# A nanobody against ribosomal protein eL30

A histidine sits on a strand of the large ribosomal subunit protein eL30, offering a ring, polar nitrogens and a stretch of backbone to a binding partner. The binder here is a nanobody of 124 residues, and each mutant is made from, and compared with, the current lead. All structures and outcomes are predicted, and none rests on a binding measurement.

Target sequence: MDINRELRSAIGTGNVQLGTSQCREAVAAGKAKLVLLARNCPAAAVEDIERGEVPVYHFDGTNADLGIACGKPFGISAVTILDGGNSEILGLCATL

Starting nanobody: DVQLVESGGGLVQPGGSLRLSCAASGFTFSTVNTGWFRQAPGKEREFIGAIRRIDDRTYYAVSEKGRFTISRDNSKNTLYLQMNSLRPEDTAVYYCAAARERLFSRAAKFYKYWGQGTLVTVSS

Structure prediction before any mutation:
Amino acid sequence: MDINRELRSAIGTGNVQLGTSQCREAVAAGKAKLVLLARNCPAAAVEDIERGEVPVYHFDGTNADLGIACGKPFGISAVTILDGGNSEILGLCATL
Amino acid sequence: DVQLVESGGGLVQPGGSLRLSCAASGFTFSTVNTGWFRQAPGKEREFIGAIRRIDDRTYYAVSEKGRFTISRDNSKNTLYLQMNSLRPEDTAVYYCAAARERLFSRAAKFYKYWGQGTLVTVSS
């Protein structure tokens, strides 16, 4: 899977929230299907997000790298997938 | 072939300590998030805690606060659960589990690989 391509597809065709504040809200509301966290996501945010049952994918990169993966000119510490749209991004947490 | 094998269970007195081990074959613990679950008689499988592959950071269920410690020895490809101040309500079958690469969850349904479990009985 090309995670960058699938993230951009999800952003364009699905419902994706960017940033730790929006991630916490979506997780608390039970709307989040998958969260991607940058390697350097602040520990307090990681603890809050991982307290829930939403699957969390540990992205192999910093917030700068995750921003680039999403096609954004700014760093992103958390990406929340509410609806994958036409992407295959939810394959990262497919149940077995 | 992926396999997880728990060991170290047994009968222990209240207040006692026990160290569980989980040996892995067919994959390396440093490549996946791993954790411990338990299942008491008549109850659903319960998350105990996990160790994060990328920085070895540990996470615990609130109910286990301060009594249990998860560690990993990558040279032996073994995961450990140190349990202290054991109580009768800790009686359960204890499972180690491994998620898919880079995936973390407290929910058992997102863990791909499971051991067969080791029984811990806490009774006087």
């Amino acid at each position: 899977m090309d995670i960058n391509r699938e993230l951009r597809s999800a952003i364009g065709t699905g419902n994706v929230q960017l940033g730790t504040s929006q991630c916490r809200e979506a997780v608390a509301a039970g709307k989040a299907k998958l969260v991607l966290l940058a390697r350097n996501c602040p520990a307090a945010a990681v603890e809050d997000i991982e307290r829930g049952e939403v699957p969390v994918y540990h992205f192999d990169g910093t917030n700068a790298d995750l921003g680039i993966a999403c096609g954004k000119p700014f760093g992103i510490s958390a990406v929340t997938i509410l609806d994958g749209g036409n992407s295959e991004i939810l394959g990262l947490c497919a149940t077995l | 072939d992926v396999q997880l094998v728990e060991s170290g269970g047994g009968l222990v007195q209240p207040g006692g300590s026990l160290r569980l081990s989980c040996a892995a074959s067919g994959f390396t613990f440093s490549t996946v998030n791993t954790g411990w679950f338990r299942q008491a008689p008549g109850k659903e499988r319960e998350f105990i805690g996990a160790i994060r592959r990328i920085d070895d950071r540990t996470y615990y269920a609130v109910s286990e606060k301060g009594r249990f410690t998860i560690s990993r020895d990558n040279s032996k490809n073994t995961l450990y659960l140190q349990m202290n101040s054991l109580r009768p309500e800790d009686t359960a079958v204890y499972y180690c589990a491994a998620a898919r690469e880079r995936l973390f969850s407290r929910a058992a349904k997102f863990y791909k690989y499971w051991g067969q479990g080791t029984l811990v009985t806490v009774s006087s």

Residues are numbered sequentially along each chain, with no antibody numbering scheme. In the starting design, which is the first lead, the binder's CDR3 lies along the target segment from E50 to D60 and also reaches target C93, T95 and L96.

## CDR3 and CDR2 around target E50

Briefly, what do Y59M, F104D and S105L together do to binding?

Result: They are predicted to impair it greatly, and the starting design remains the lead. There, binder Y59 in CDR2 and F104 in CDR3 rest against target E50, and the F104 backbone pairs with that of target V56. Binder S105 hydrogen-bonds to the backbone of target E53 and touches target P55. The mutant cannot be placed reliably. An aspartate may be repelled by target E50, but the three effects cannot be separated.

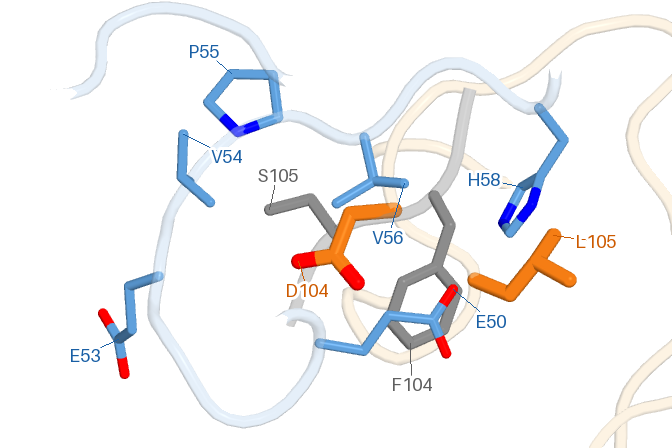
F104D and S105L near target E50, E53, P55 and V56, with old side chains gray, new ones orange and target residues blue. These views use one predicted model apiece and draw its polar contacts as dashes; a bond that most other predictions lack is treated as absent in the text.

Consider R106I. Does it raise, lower or preserve binding?

Result: It raises predicted binding, and this mutant becomes the lead. Binder R106 in CDR3 lies against target R51 and hydrogen-bonds to the backbones of target E50 and R51. Isoleucine instead settles against target G52 and E53, in the loop after the helix. A compact, uncharged side chain may suit this turn better than one arginine beside another. Elsewhere, binder I54 meets target H58, while binder R57 loses its salt bridge to target E47 and binder R102 loses a hydrogen bond to the target H58 backbone.

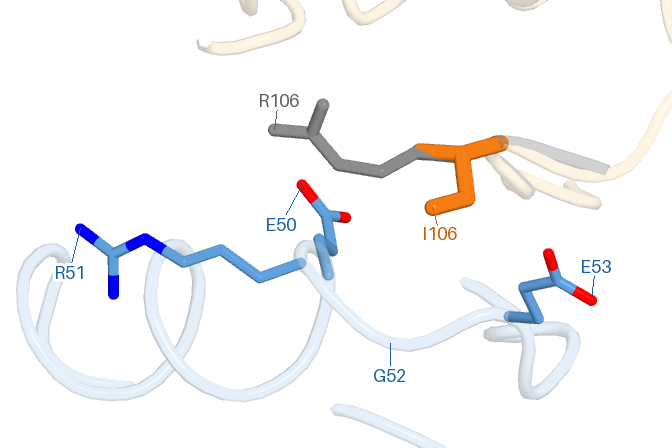
R106I beside target E50, R51, G52 and E53.

How do R102M, I106R and F110M together alter the interaction?

Result: The predicted interaction is greatly diminished, and the lead stands. These CDR3 changes remove the salt bridge from binder R102 to target D60, the isoleucine at the turn, and the binder F110 ring lying on target P55, C93 and T95. No dependable binding arrangement emerges, and no single change can be blamed.

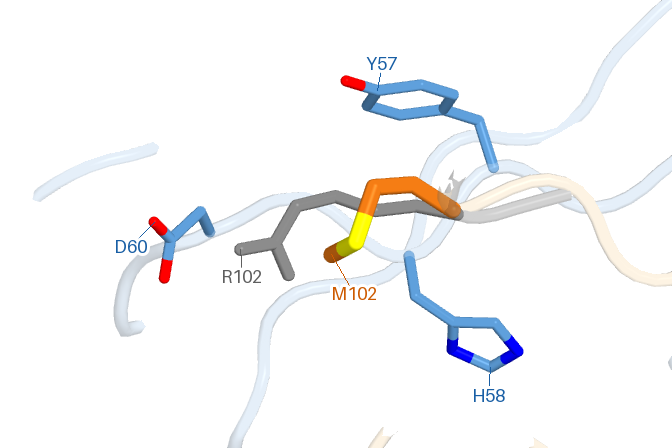
R102M beside target Y57, H58 and D60.

How would you describe the impact of R52Y on binding?

Result: Positive, by prediction, and the change is carried forward. In the current lead, binder R52 in CDR2 forms a salt bridge with target E50. Tyrosine hydrogen-bonds to the same glutamate and fits against both it and target H58, while binder I54 and R102 lose their packing on that histidine. The ring's broad surface plausibly makes up for the lost charge pair.

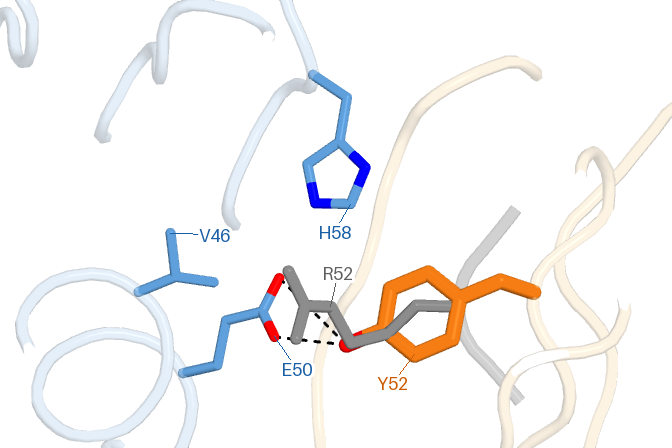
R52Y among target V46, E50 and H58.

In short, what do E101P, R102G and I106R mean for binding?

Result: They are expected to impair it, and none is kept. Binder position 101 only grazes target Y57, as either glutamate or proline. Glycine at 102 keeps the backbone pairing with target H58 but gives up the arginine's other contacts, including the salt bridge to target D60. Binder R106 returns to target R51, and binder S105 loses its bond to target E53. Several of these shifts could contribute.

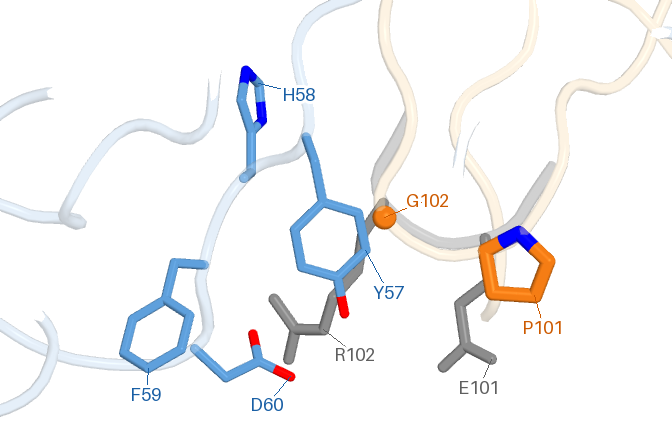
R102G and E101P near target Y57, H58, F59 and D60.

Take I106R alone. Does binding rise, fall or hold?

Result: Computed binding falls, so the lead keeps isoleucine. Arginine touches target R51 and hydrogen-bonds to its backbone, but leaves target G52 and E53. Covering that turn appears to be worth more than the hydrogen bond.

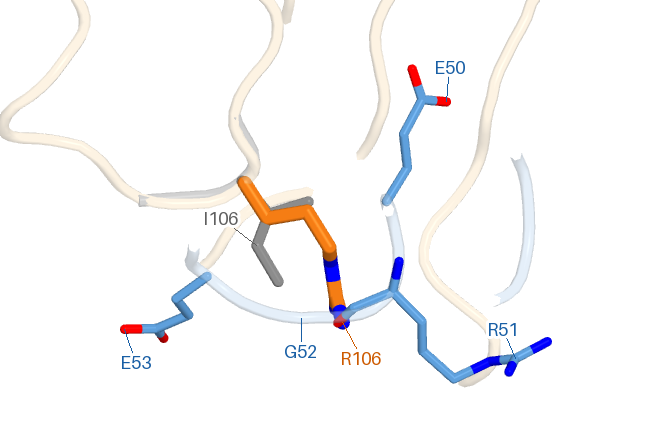
I106R beside target E50, R51, G52 and E53.

## The target strand, from P55 to H58

How does N33Y alter the interaction between binder and target?

Result: The modelled interaction is enhanced, and this mutant takes the lead. Binder N33 in CDR1 has no lasting contact with the target, whereas the longer tyrosine lies against target H58 and hydrogen-bonds to it. Binder R102 also regains its packing there. Binder Y52 loses its contact with that histidine and its hydrogen bond to target E50, so the new ring seems partly to take over its role.

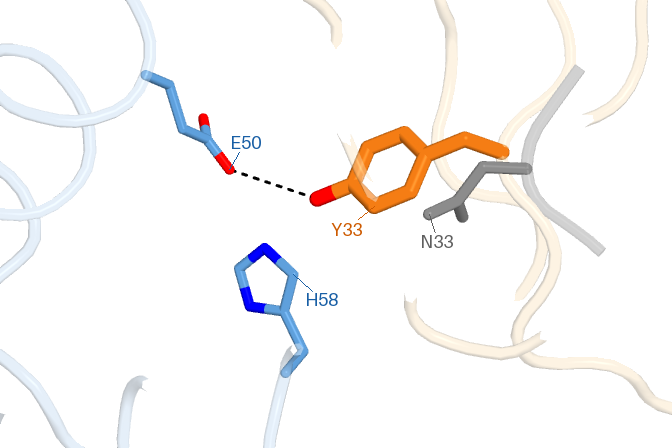
N33Y near target E50 and H58.

What impact does R102G have by itself?

Result: A strongly negative one on predicted binding, and the lead is unchanged. Binder R102 stretches across target Y57, H58 and D60, with a salt bridge to the aspartate and an additional hydrogen bond to the histidine's backbone. Glycine retains only the backbone pairing with target H58, and may also loosen the loop. Binder Y52 recovers its hydrogen bond to target E50, evidently without making up the difference.

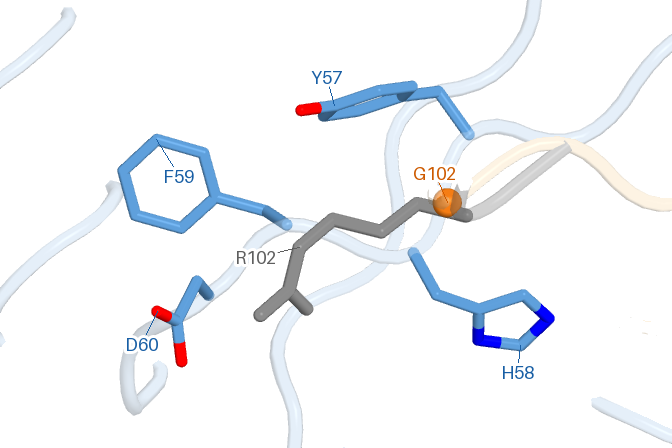
R102G beside target Y57, H58, F59 and D60.

Briefly, what does F110W do to binding?

Result: It has no clear predicted effect, and the lead keeps phenylalanine. Both rings cover target P55, C93 and T95. Tryptophan adds a hydrogen bond to the backbone of target E53, and binder A107 meets that residue too, but binder K109 loses touch with target T95. The site appears to accept a larger ring without rewarding it.

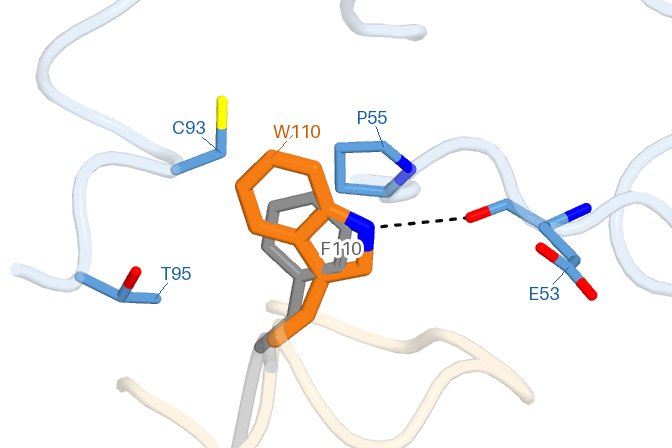
F110W among target E53, P55, C93 and T95.

Consider L103I. Does it raise, lower or preserve binding?

Result: It sharply lowers predicted binding, so leucine stays. Binder L103 in CDR3 nestles against target P55, Y57 and C93. Isoleucine keeps these partners and adds target L92. At target H58, however, binder Y33 loses its hydrogen bond, and binder R102 loses both a hydrogen bond and its packing. Isoleucine branches closer to the backbone, which may nudge the neighbouring residues out of position.

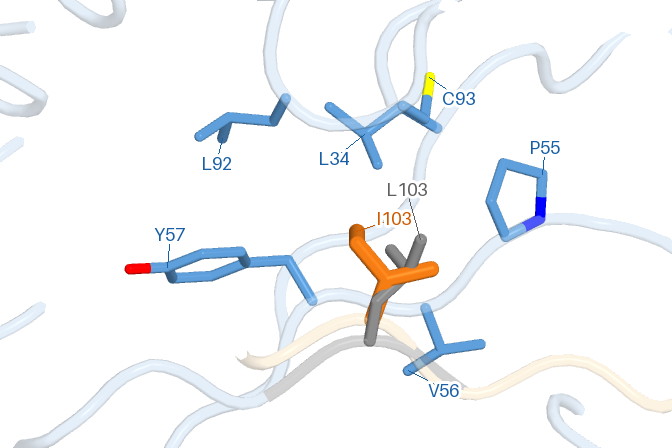
L103I among target L34, P55, V56, Y57, L92 and C93.

In what way does F104P alter the interaction?

Result: The computed interaction is severely diminished, and the change is dropped. Binder F104 leans on target E50 and makes a backbone hydrogen bond with target V56. With proline, the nanobody has no reliable position on the target. Proline lacks an amide hydrogen and restricts the chain's shape, so it probably disrupts the strand pairing as well as removing the aromatic ring.

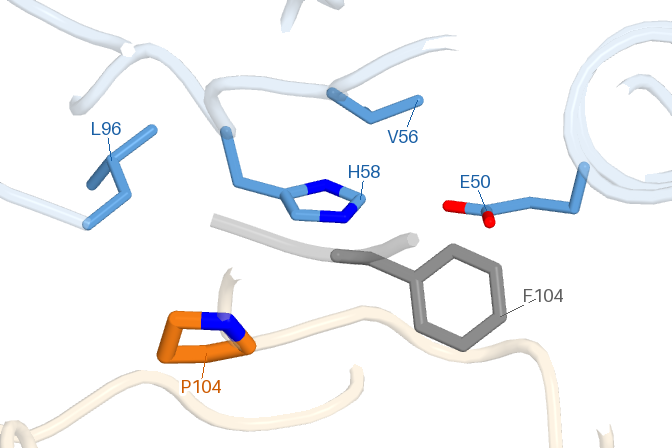
F104P near target E50, V56, H58 and L96.

## The rim and the CDR3 contact surface

How would you describe the combined impact of R53N, R57S and R100P?

Result: Positive for predicted binding, and all three enter the lead. In CDR2, binder position 53 has no stable contact before or after, and serine at 57 gives up the arginine's hydrogen bond to target H58. In CDR3, binder R100 hydrogen-bonds to the backbones of target G91 and A94, while proline merely brushes target L92, A94 and T95.

Nearby, binder L103 gains contact with target V56 and binder A107 with target E53, and binder K112 replaces K109 and F110 against target T95. The contacts do not readily explain the gain. Proline may steady the loop, but no change is tested alone.

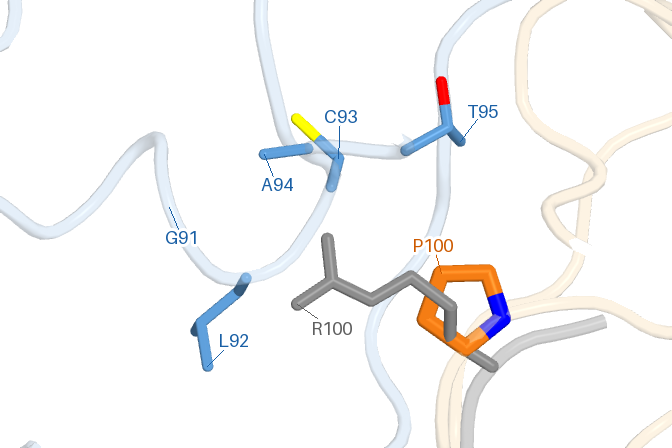
R100P near target G91, L92, C93, A94 and T95.

In brief, how does F110G affect binding?

Result: It is predicted to impair it heavily, and the lead keeps its ring. Binder F110 covers target P55 and C93, whereas glycine only skims target A94. Binder P100 settles against that alanine, but binder Y33 and S105 lose their hydrogen bonds and binder Y59 leaves target E50. Such scattered losses suggest that the ring helps seat the whole nanobody.

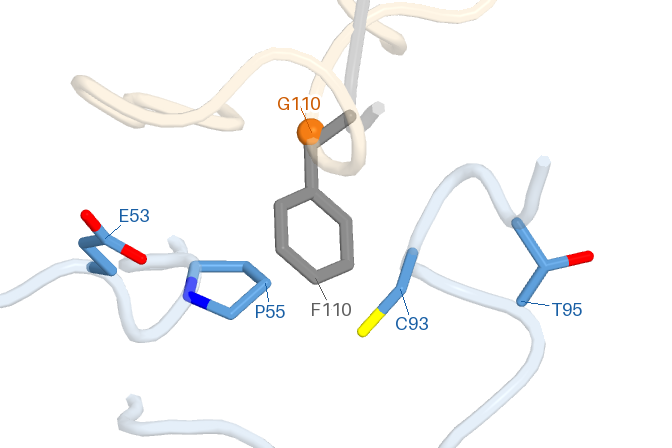
F110G among target E53, P55, C93 and T95.

Take S105D. Does it strengthen, weaken or preserve binding?

Result: It greatly weakens modelled binding, and serine stays. Binder S105 hydrogen-bonds to the backbone of target E53, and the mutant yields no trustworthy complex. If the serine hydroxyl donates to a backbone carbonyl, a charged aspartate cannot replace it, and it would also bring negative charge close to a glutamate.

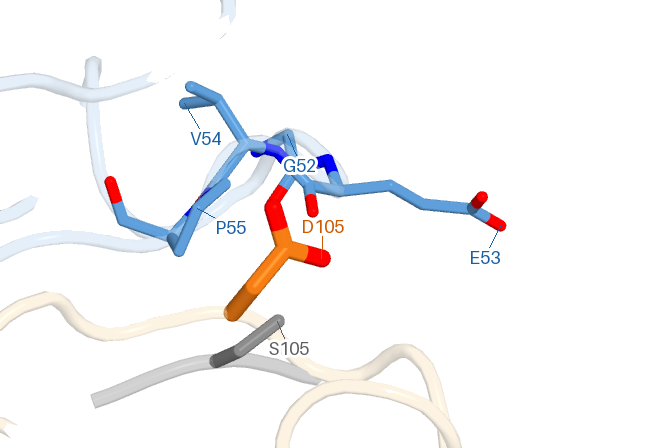
S105D laid onto the earlier design's pose, beside target G52, E53, V54 and P55.

How does F104L alter the interaction?

Result: The predicted interaction is diminished, and the lead stands. Leucine keeps both the contact with target E50 and the backbone bond to target V56. Binder A107 leaves target E53, while binder Y59 gains a hydrogen bond to the target E50 backbone and binder S105 touches target P55. These contacts leave the decline unexplained, though a flat ring may simply fill the space better.

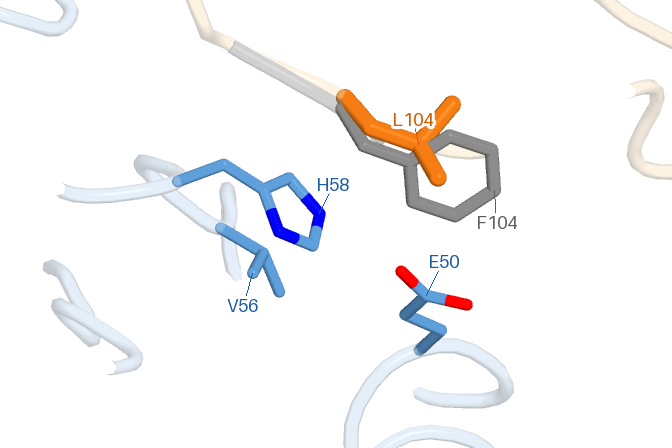
F104L near target E50, V56 and H58.

What is the impact of S105M on binding?

Result: Strongly negative, by prediction, and the change is not kept. Methionine lacks the hydroxyl with which serine can bond to the target E53 backbone, and the mutant cannot be positioned with confidence. Together with the aspartate mutant, this suggests a tight spot suited to a small hydrogen-bond donor.

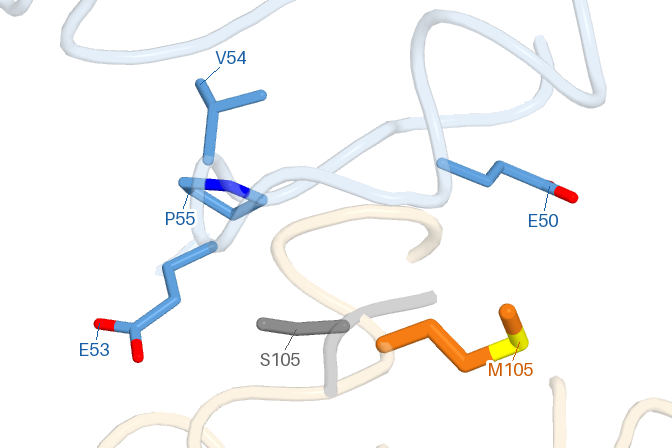
S105M laid onto the earlier design's pose, beside target E50, E53, V54 and P55.

Briefly, what does R102G do to binding in the current lead, which carries P100?

Result: It impairs predicted binding, though less severely than in the earlier lead, and arginine stays. Glycine again keeps only the backbone pairing with target H58, losing the packing along the strand and the salt bridge to target D60. Binder K112 also parts from target T95. The contacts do not show why the penalty is smaller here.

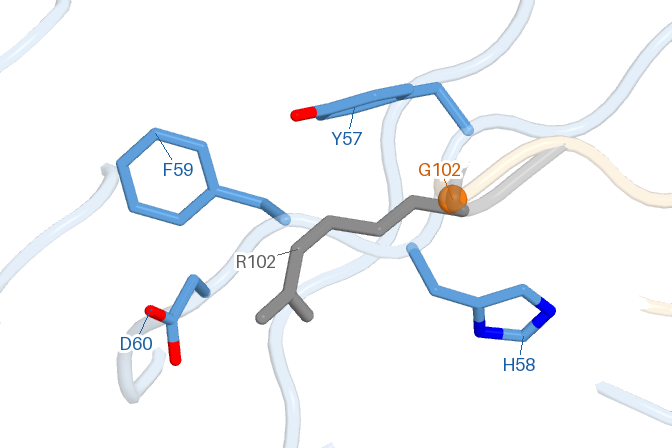
R102G beside target Y57, H58, F59 and D60.

## The interface as a whole

The best design of the series carries N33Y, R52Y, R53N, R57S, R100P and R106I. Its predicted binding ranks far above that of the start, and its interface is modelled with confidence.

Final nanobody: DVQLVESGGGLVQPGGSLRLSCAASGFTFSTVYTGWFRQAPGKEREFIGAIYNIDDSTYYAVSEKGRFTISRDNSKNTLYLQMNSLRPEDTAVYYCAAAPERLFSIAAKFYKYWGQGTLVTVSS

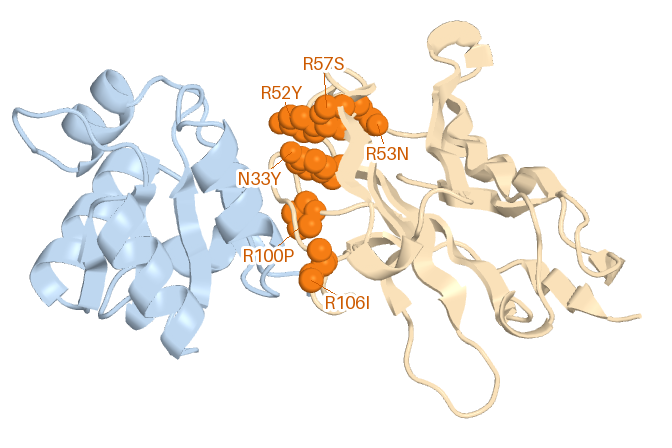
The whole final complex, with the target pale blue, the binder pale orange and the side chains that differ from the start as orange spheres.

The predictions favor a binder whose CDR3 pairs its backbone with target V56 and H58, with binder positions 102 to 106 and 110 carrying most of the interface. They prefer arginine at 102 to reach target D60, leucine at 103 against target P55, Y57 and C93, and phenylalanine at 104 against target E50. Position 105 does best with a small serine bonded to the target E53 backbone, 106 with isoleucine over the turn, and 110 with an aromatic ring, either phenylalanine or tryptophan. Outside CDR3, tyrosine is favored at binder position 33, where it meets target H58, and at 52, although Y52 is not among the final design's steady contacts.

The predictions disfavor glycine at binder positions 102 and 110, isoleucine at 103, proline or, less severely, leucine at 104, acidic or bulky side chains at 105, and arginine at 106. An added contact alone does not ensure better predicted binding, especially when the existing bonds around target H58 are lost in exchange.